User: The target is a DUF488 domain-containing protein from Chloroflexota, possibly just one domain of it: MALDRKRRRIVTRPAEEIDFYTVGYQGRDIVSFVASLTQARVETLLDIRFTPVSMYKPAFSRKNLETALSAAGIDYLHMPDLGVPSEVRKQAAQSGRRSDIWAWYDEYVVSRFAEGNLDWFFNSANHPIAMMCVERDPRDCHRHLLADALSRHGLISRDI
The starting binder is a nanobody: QVQLQESGGGLVQAGGSLRLSCAASAAIFSNYHMGWYRQAPGKERAAAAAAGLDGDTYAADSVKGRFTISRDNAKNTVYLQMNSLKPEDTAVYYCAAAVFRGEEYDYWGQGTQVTVSS

Predicted structure:
């Protein structure tokens, strides 16, 4: 089903509706992770890691993750442009300020969600989507910044 | 210049114990998730144990119940207590730090050799 959702529909709606999800895989094995997506009826997992490799939990590296999602009928899409490049992470380490990553992300990634970029977002995948990075608490990874940016355009999200 | 420094490796008999230490700069220790990774000969580097800033810990199935990771905030140091060591635990053990666990790690120590004799 193609998503035919007007961006202004949320402004006019009396009742709350979830437009997309965010999710982290910390604290989950692959079975419980996929179950959470299925329960939320997620159609596409959007992987927003810059490098989709997990030395921490190999089941969540792209190849293995894509296989598990396919078995559950969930599409997989990797979008490294929504991730945090290694150079940005290393510069924040040198400064000792993790908040430099958030400032960079706002300036160089979130800014691309100006008008026009939302059409791409809604048309590139079967909905609802879940945007995935690693951390259990969305505030510990960059997914919270994307969720905040989309909420300023009237979209409603839930971290699962 | 050196931001992570491992120590405590060596030769130990099967069934024995070792404690690895990783001293970190204050900036890394306070801001980054840290972990211990190991690379056996001819194998890829893999997680042994990790300790997050949030207090969450992870241990690989092959070491659960035998290895314990801890953080000492007063000394900016992460420890790996390794008990009931087996010959298959023989590897170079690396301390590592990252902003996001499960992606590319930003800092690695030089490694310390652990050799478990049968």
């Amino acid at each position: 089903m193609a998503l035919d959702r007007k961006r202004r529909r949320i402004v006019t709606r009396p009742a709350e509706e979830i437009d997309f999800y965010t999710v982290g895989y910390q604290g989950r094995d692959i079975v419980s992770f996929v179950a959470s997506l299925t329960q939320a009826r997620v159609e596409t997992l959007l992987d927003i890691r810059f490098t989709p490799v997990s030395m921490y939990k190999p089941a969540f590296s792209r190849k293995n993750l894509e296989t598990a999602l396919s078995a559950a009928g969930i599409d997989y899409l990797h979008m490294p442009d929504l991730g945090v490049p290694s150079e940005v992470r290393k510069q924040a380490a040198q400064s000792g300020r993790r908040s430099d990553i958030w400032a960079w992300y706002d300036e160089y990634v979130v800014s691309r969600f100006a008008e026009g970029n939302l059409d791409w977002f809604f048309n590139s995948a079967n909905h609802p989507i879940a945007m995935m990075c690693v951390e259990r608490d969305p505030r510990d990874c960059h997914r919270h910044l994307l969720a905040d940016a989309l909420s300023r355009h009237g979209l409603i999200s839930r971290d699962i | 210049q050196v931001q992570l420094q491992e120590s405590g490796g060596g030769l130990v008999q099967a069934g024995g114990s070792l404690r690895l230490s990783c001293a970190a700069s204050a900036a890394i220790f306070s801001n980054y998730h840290m972990g211990w990774y190991r690379q056996a000969p001819g194998k890829e580097r893999a997680a042994a144990a990790a300790a997050g800033l949030d207090g969450d810990t992870y241990a690989a199935d092959s070491v659960k119940g035998r290895f314990t990771i801890s953080r000492d905030n007063a000394k900016n140091t992460v420890y790996l207590q390794m008990n009931s060591l087996k010959p298959e635990d023989t590897a170079v053990y690396y301390c590592a730090a990252a902003v996001f666990r499960g992606e590319e790690y930003d800092y690695w120590g030089q490694g310390t050799q652990v050799t478990v004799s049968s």
What is the site like?

Model: It combines target loops carrying Y25, T51, S54, M55, Y56 and E135 with helices carrying R89, A92, A93, R98, I101 and W102. Numbering runs sequentially along each chain, with no antibody scheme. All structures and binding effects here come from computation, not experiment.

User: What happens with G102→L in CDR3?

Model: Predicted affinity is far lower. The glycine only grazes the target's Y25, V53, S54 and Y56, and the leucine candidate has no reliable pose. A greasy side chain may suit those hydroxyl-bearing neighbors poorly.

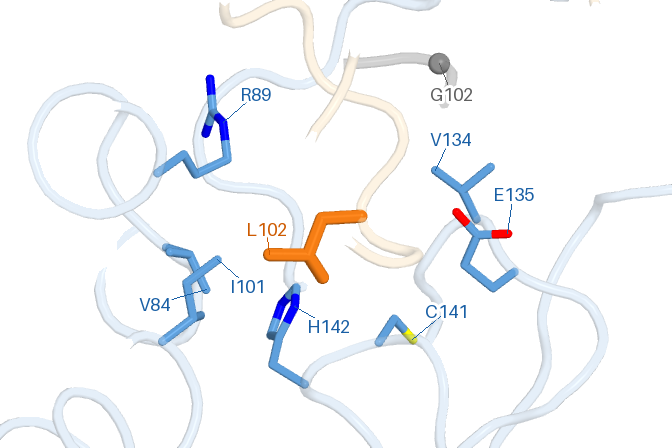
G102→L laid onto the earlier pose near target V84, R89 and V134, with the old side chain gray, the new one orange and target residues blue. Each close-up shows one of several predicted models, with close polar atoms joined by dashes; the text follows the consensus of the predictions, so the two can differ.

User: And D106→K, also in CDR3?

Model: Computed binding goes down sharply. The aspartate rests against the target's R89 and forms a salt bridge with it. Lysine yields no dependable pose, plausibly because attraction becomes repulsion.

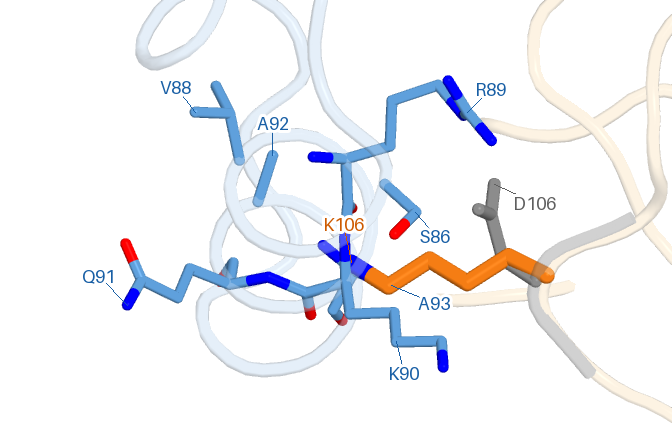
D106→K laid onto the earlier pose near target S86, R89 and K90.

User: How about Y58→M in CDR2 with F100→V in CDR3?

Model: That candidate ranks far lower. Binder Y58 lies against the target's Y56 and K57, while F100 nestles among its V84, R89, W102 and C141. With both rings gone, the pose is uncertain, and either loss could be responsible.

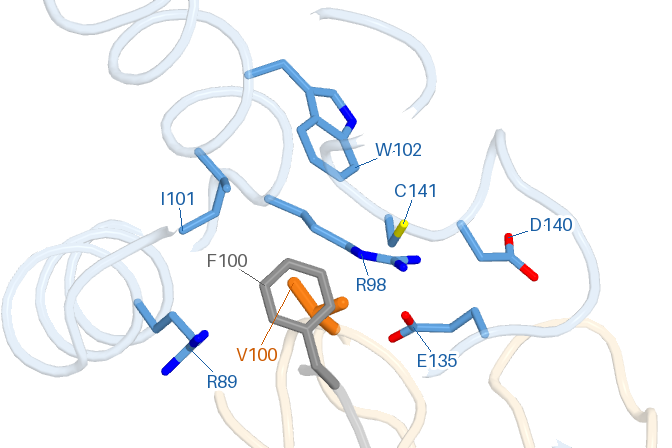
F100→V with target R89, W102 and C141.

User: What about N31→Q in CDR1 with D56→W in CDR2?

Model: The pair is predicted to diminish binding greatly. Binder N31 hydrogen-bonds to the target's G96 backbone, and binder D56 hydrogen-bonds to its Q26 and pairs with its R136. Lengthening the amide or removing the acid could upset these links, but no trustworthy pose shows which.

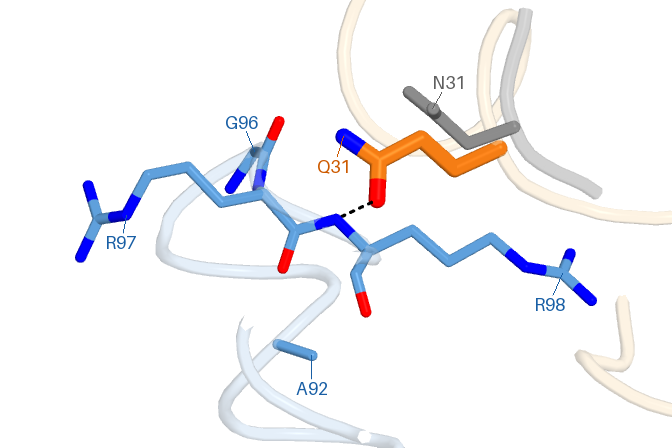
N31→Q with target G96, R97 and R98.

User: Suppose S30→R in CDR1 comes with G102→D.

Model: Predicted affinity is lower. Binder position 30 makes no lasting contact either way. The aspartate presses against the target's S54 and Y56, which glycine only brushed, but binder R101 loses its salt bridge to target E135. The two changes' effects can't be separated.

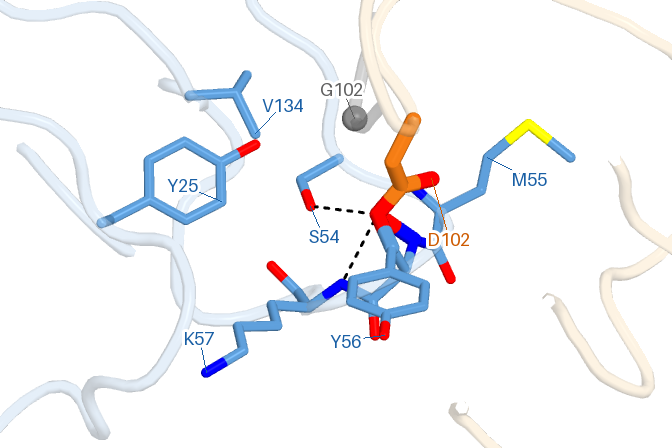
G102→D with target Y25, S54 and Y56.

User: What does D56→M with F100→S do?

Model: It is predicted to be very harmful, and no convincing pose emerges. Methionine cannot keep the salt bridge to target R136, and serine is probably too small and polar to replace the ring beside target V84 and C141. Either could matter.

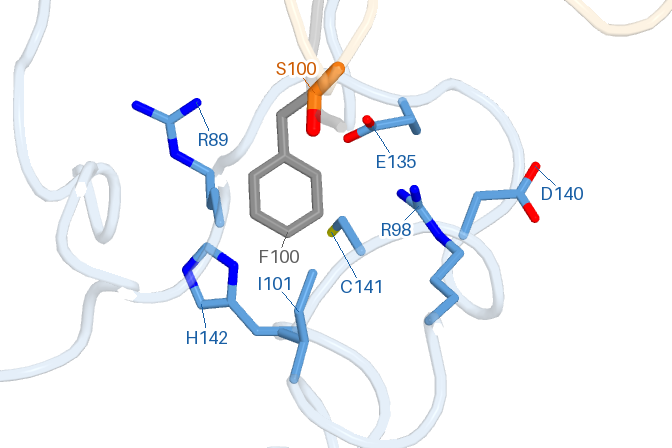
F100→S with target R89, I101 and C141.

User: And Y32→F in CDR1 with G52→F in CDR2?

Model: Computed binding goes up greatly, making this the running best. Y32 hydrogen-bonds to the backbone of target R89 and A93, whereas F32 instead lies against the target's A92, A93, G96 and R98. Binder position 52, previously without a steady contact, now sets a ring against target Y56. Added nonpolar contact apparently outweighs the lost hydrogen bonds, though neither change is tested alone.

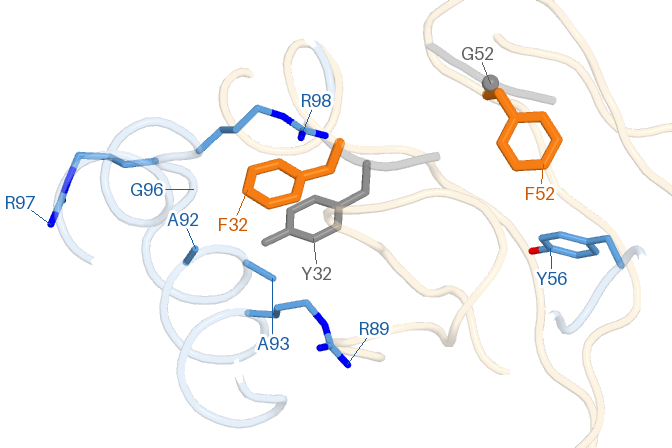
Y32→F and G52→F with target Y56, A92, A93 and R98.

User: On that design, what about V99→F and Y105→N in CDR3?

Model: This ranks higher and becomes the running best. Valine touches the target's R89 and I101. Phenylalanine also reaches A92, R98 and W102, keeping the backbone hydrogen bond to R98. N105 gives up the tyrosine's contact with target M55 and hydrogen bond to Y56. Fuller packing at 99 is a plausible explanation, but the credit belongs to the pair.

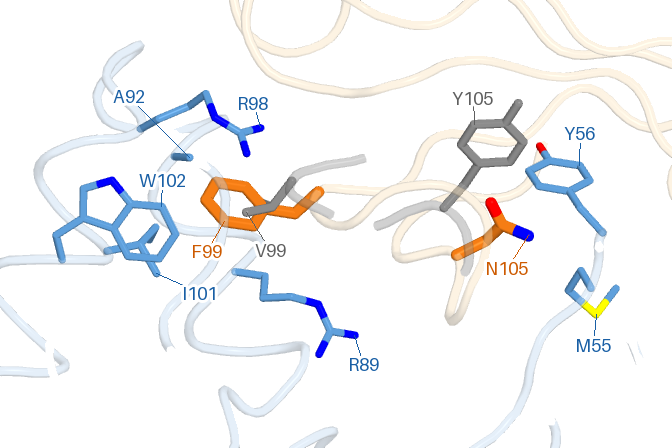
V99→F and Y105→N with target M55, Y56, R89 and W102.

User: How does E104→K in CDR3 fare?

Model: Predicted affinity is much lower. The glutamate hydrogen-bonds to target T51 and forms a salt bridge with R89. Lysine still touches T51 but loses both bonds, and its positive charge probably sits badly near the arginine.

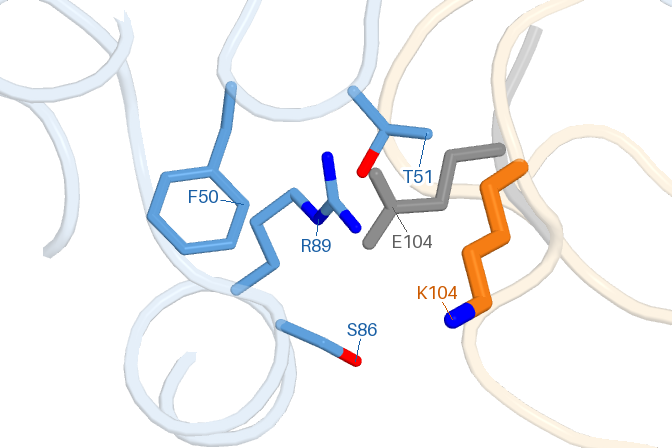
E104→K with target T51 and R89.

User: What about D106→E?

Model: It is predicted to be harmless, ranking about level, so the running best keeps D106. Both acids touch the target's R89 and K90 and pair with R89. The hydrogen bond to target S86 passes to binder E104, which loses its own R89 salt bridge. Given the lysine result, charge seems to matter more than length here.

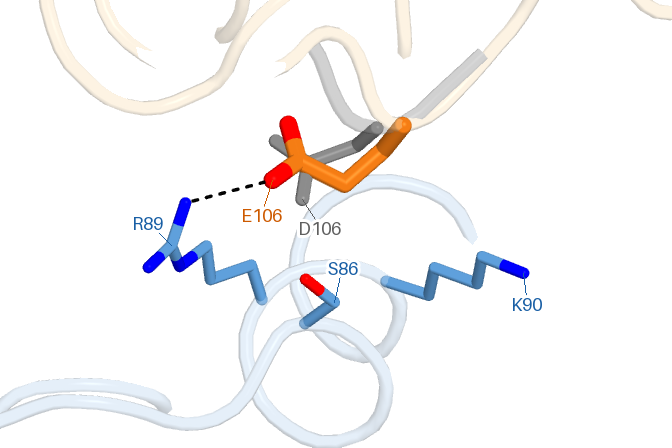
D106→E with target S86, R89 and K90.

User: And F100→L together with E104→A?

Model: Computed binding goes down steeply. Leucine still meets the target's R89 and C141 but loses the ring's contacts with V84, W102 and H142. Alanine touches target T51 without the hydrogen bond or the R89 salt bridge. Both losses may contribute.

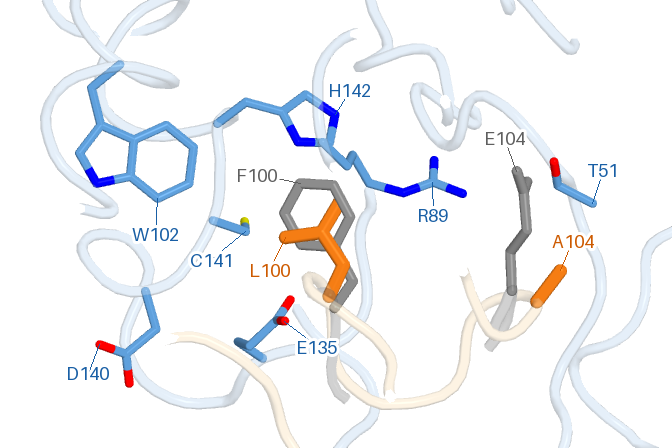
F100→L and E104→A with target T51, R89, W102 and C141.

User: What comes of G102→M with E103→L in CDR3?

Model: The candidate ranks far lower. Methionine keeps glycine's backbone hydrogen bond to target M55 and adds contact with Y56, K57 and V134. Leucine leans on the target's R49 and V134, where E103 only skims R49, V53 and M55. These added contacts don't explain the drop, though removing an acid near an arginine may cost something.

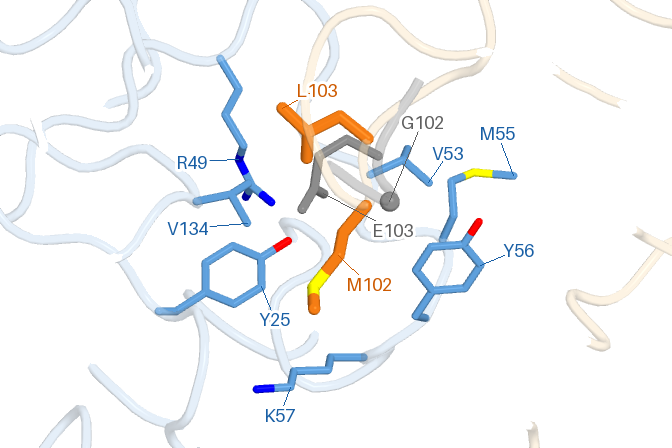
G102→M and E103→L with target R49, Y56, K57 and V134.

User: What about G102→D alone?

Model: It is predicted to boost binding and is carried into the running best. Glycine offers just its backbone bond to target M55. Aspartate hydrogen-bonds to the target's Y25 and S54 and the backbone of M55 and Y56, and also touches V134. This niche seems to reward a short hydrogen-bond acceptor. The earlier candidate with D102 also had R30 and lacked the changes kept since, and either difference could explain its lower rank.

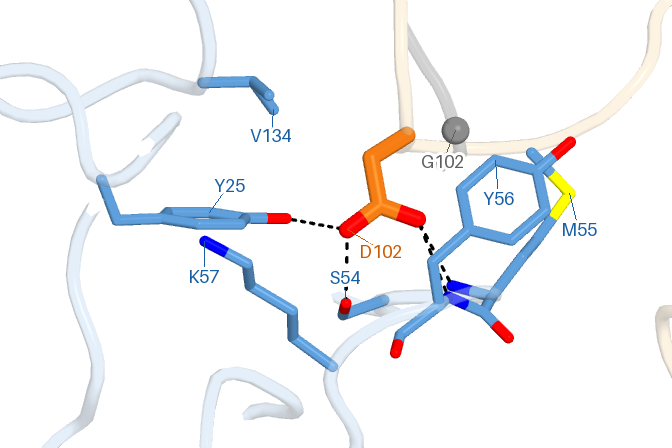
G102→D with target Y25, S54, M55 and Y56.

User: How about A27→M in CDR1 with L53→V in CDR2?

Model: Predicted affinity is far lower. Alanine sits against target A93, which methionine hardly reaches, and valine loses leucine's contact with target R98. Binder N31 also slips off R98, and F32 off target A92. The pair may unsettle how these loops meet the helices.

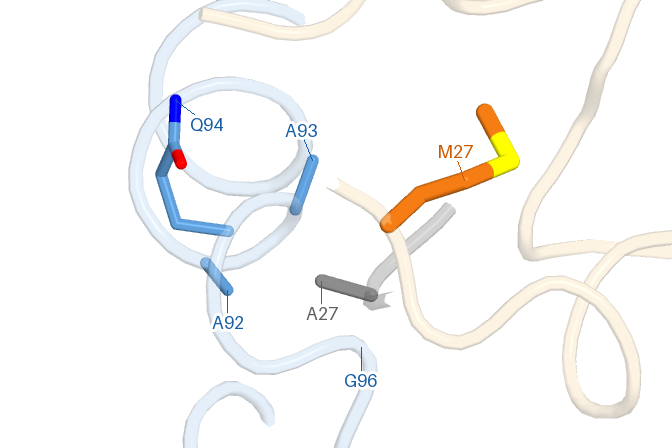
A27→M with target A92, A93 and G96.

User: What does F99→L do?

Model: It is predicted to be harmful. Leucine retains the target's R89, R98 and I101 but no longer reaches A92 or W102, and binder N31 stops packing against R98. The broader ring probably fills this space better.

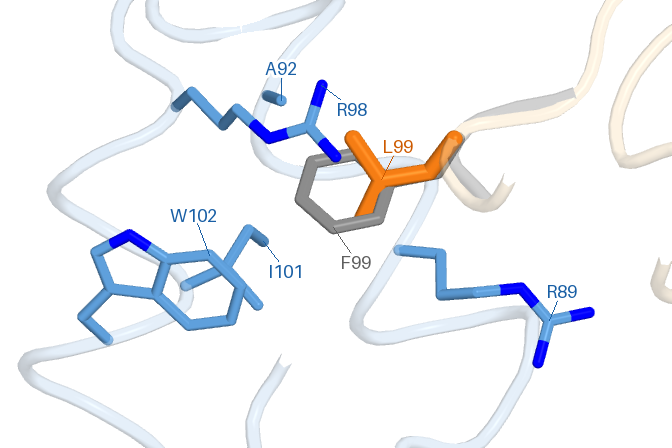
F99→L with target R89, A92, I101 and W102.

User: And F99→L with Y107→Q in CDR3?

Model: Computed binding goes down. Leucine keeps the backbone bond to target R98 but packs against only A92. Y107 covers the target's K90 and A93, while glutamine merely brushes A93 and Q94. Since F99→L ranks lower by itself, the glutamine's share is unclear.

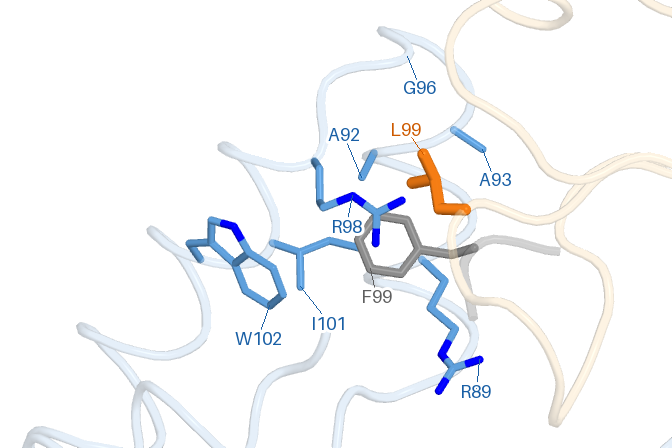
F99→L with target A92, R98, I101 and W102.

User: Which design comes out best overall?

Model: The one carrying Y32→F, G52→F, V99→F, Y105→N and G102→D. It ranks far higher than the start, with a confidently predicted interface: QVQLQESGGGLVQAGGSLRLSCAASAAIFSNFHMGWYRQAPGKERAAAAAAFLDGDTYAADSVKGRFTISRDNAKNTVYLQMNSLKPEDTAVYYCAAAFFRDEENDYWGQGTQVTVSS

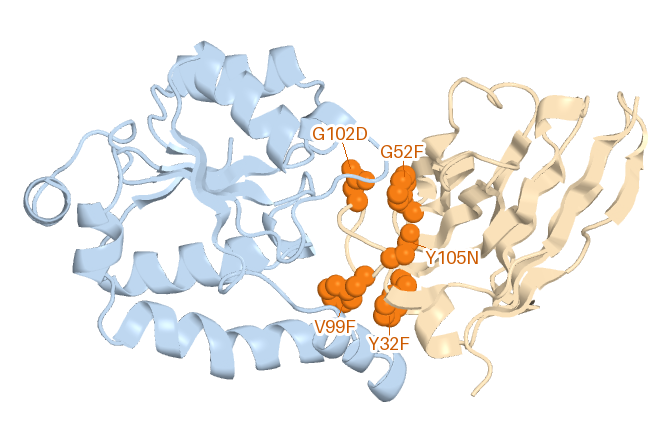
The whole final complex, with the target pale blue, the binder pale orange and side chains that differ from the start as orange spheres.

User: So what does this target want from a binder?

Model: The predictions favor a CDR3 that combines rings and acids. Binder F99 fills the space by the target's A92, I101 and W102, with F100 alongside against V84, C141 and H142. Binder E103, E104 and D106 all pair with target R89, and glutamate serves about as well at 106. A short acid at binder 102 suits the target's Y25, S54 and nearby backbone, at least with the other retained changes. Outside CDR3, the predictions favor F32 against target A92 and A93 together with F52 against target Y56.

They argue against lysine at binder 104 or 106, leucine at 99, and greasy side chains at 102. Candidates that shrink F100 also rank far lower, though each carries another change, so keeping that ring is the cautious choice.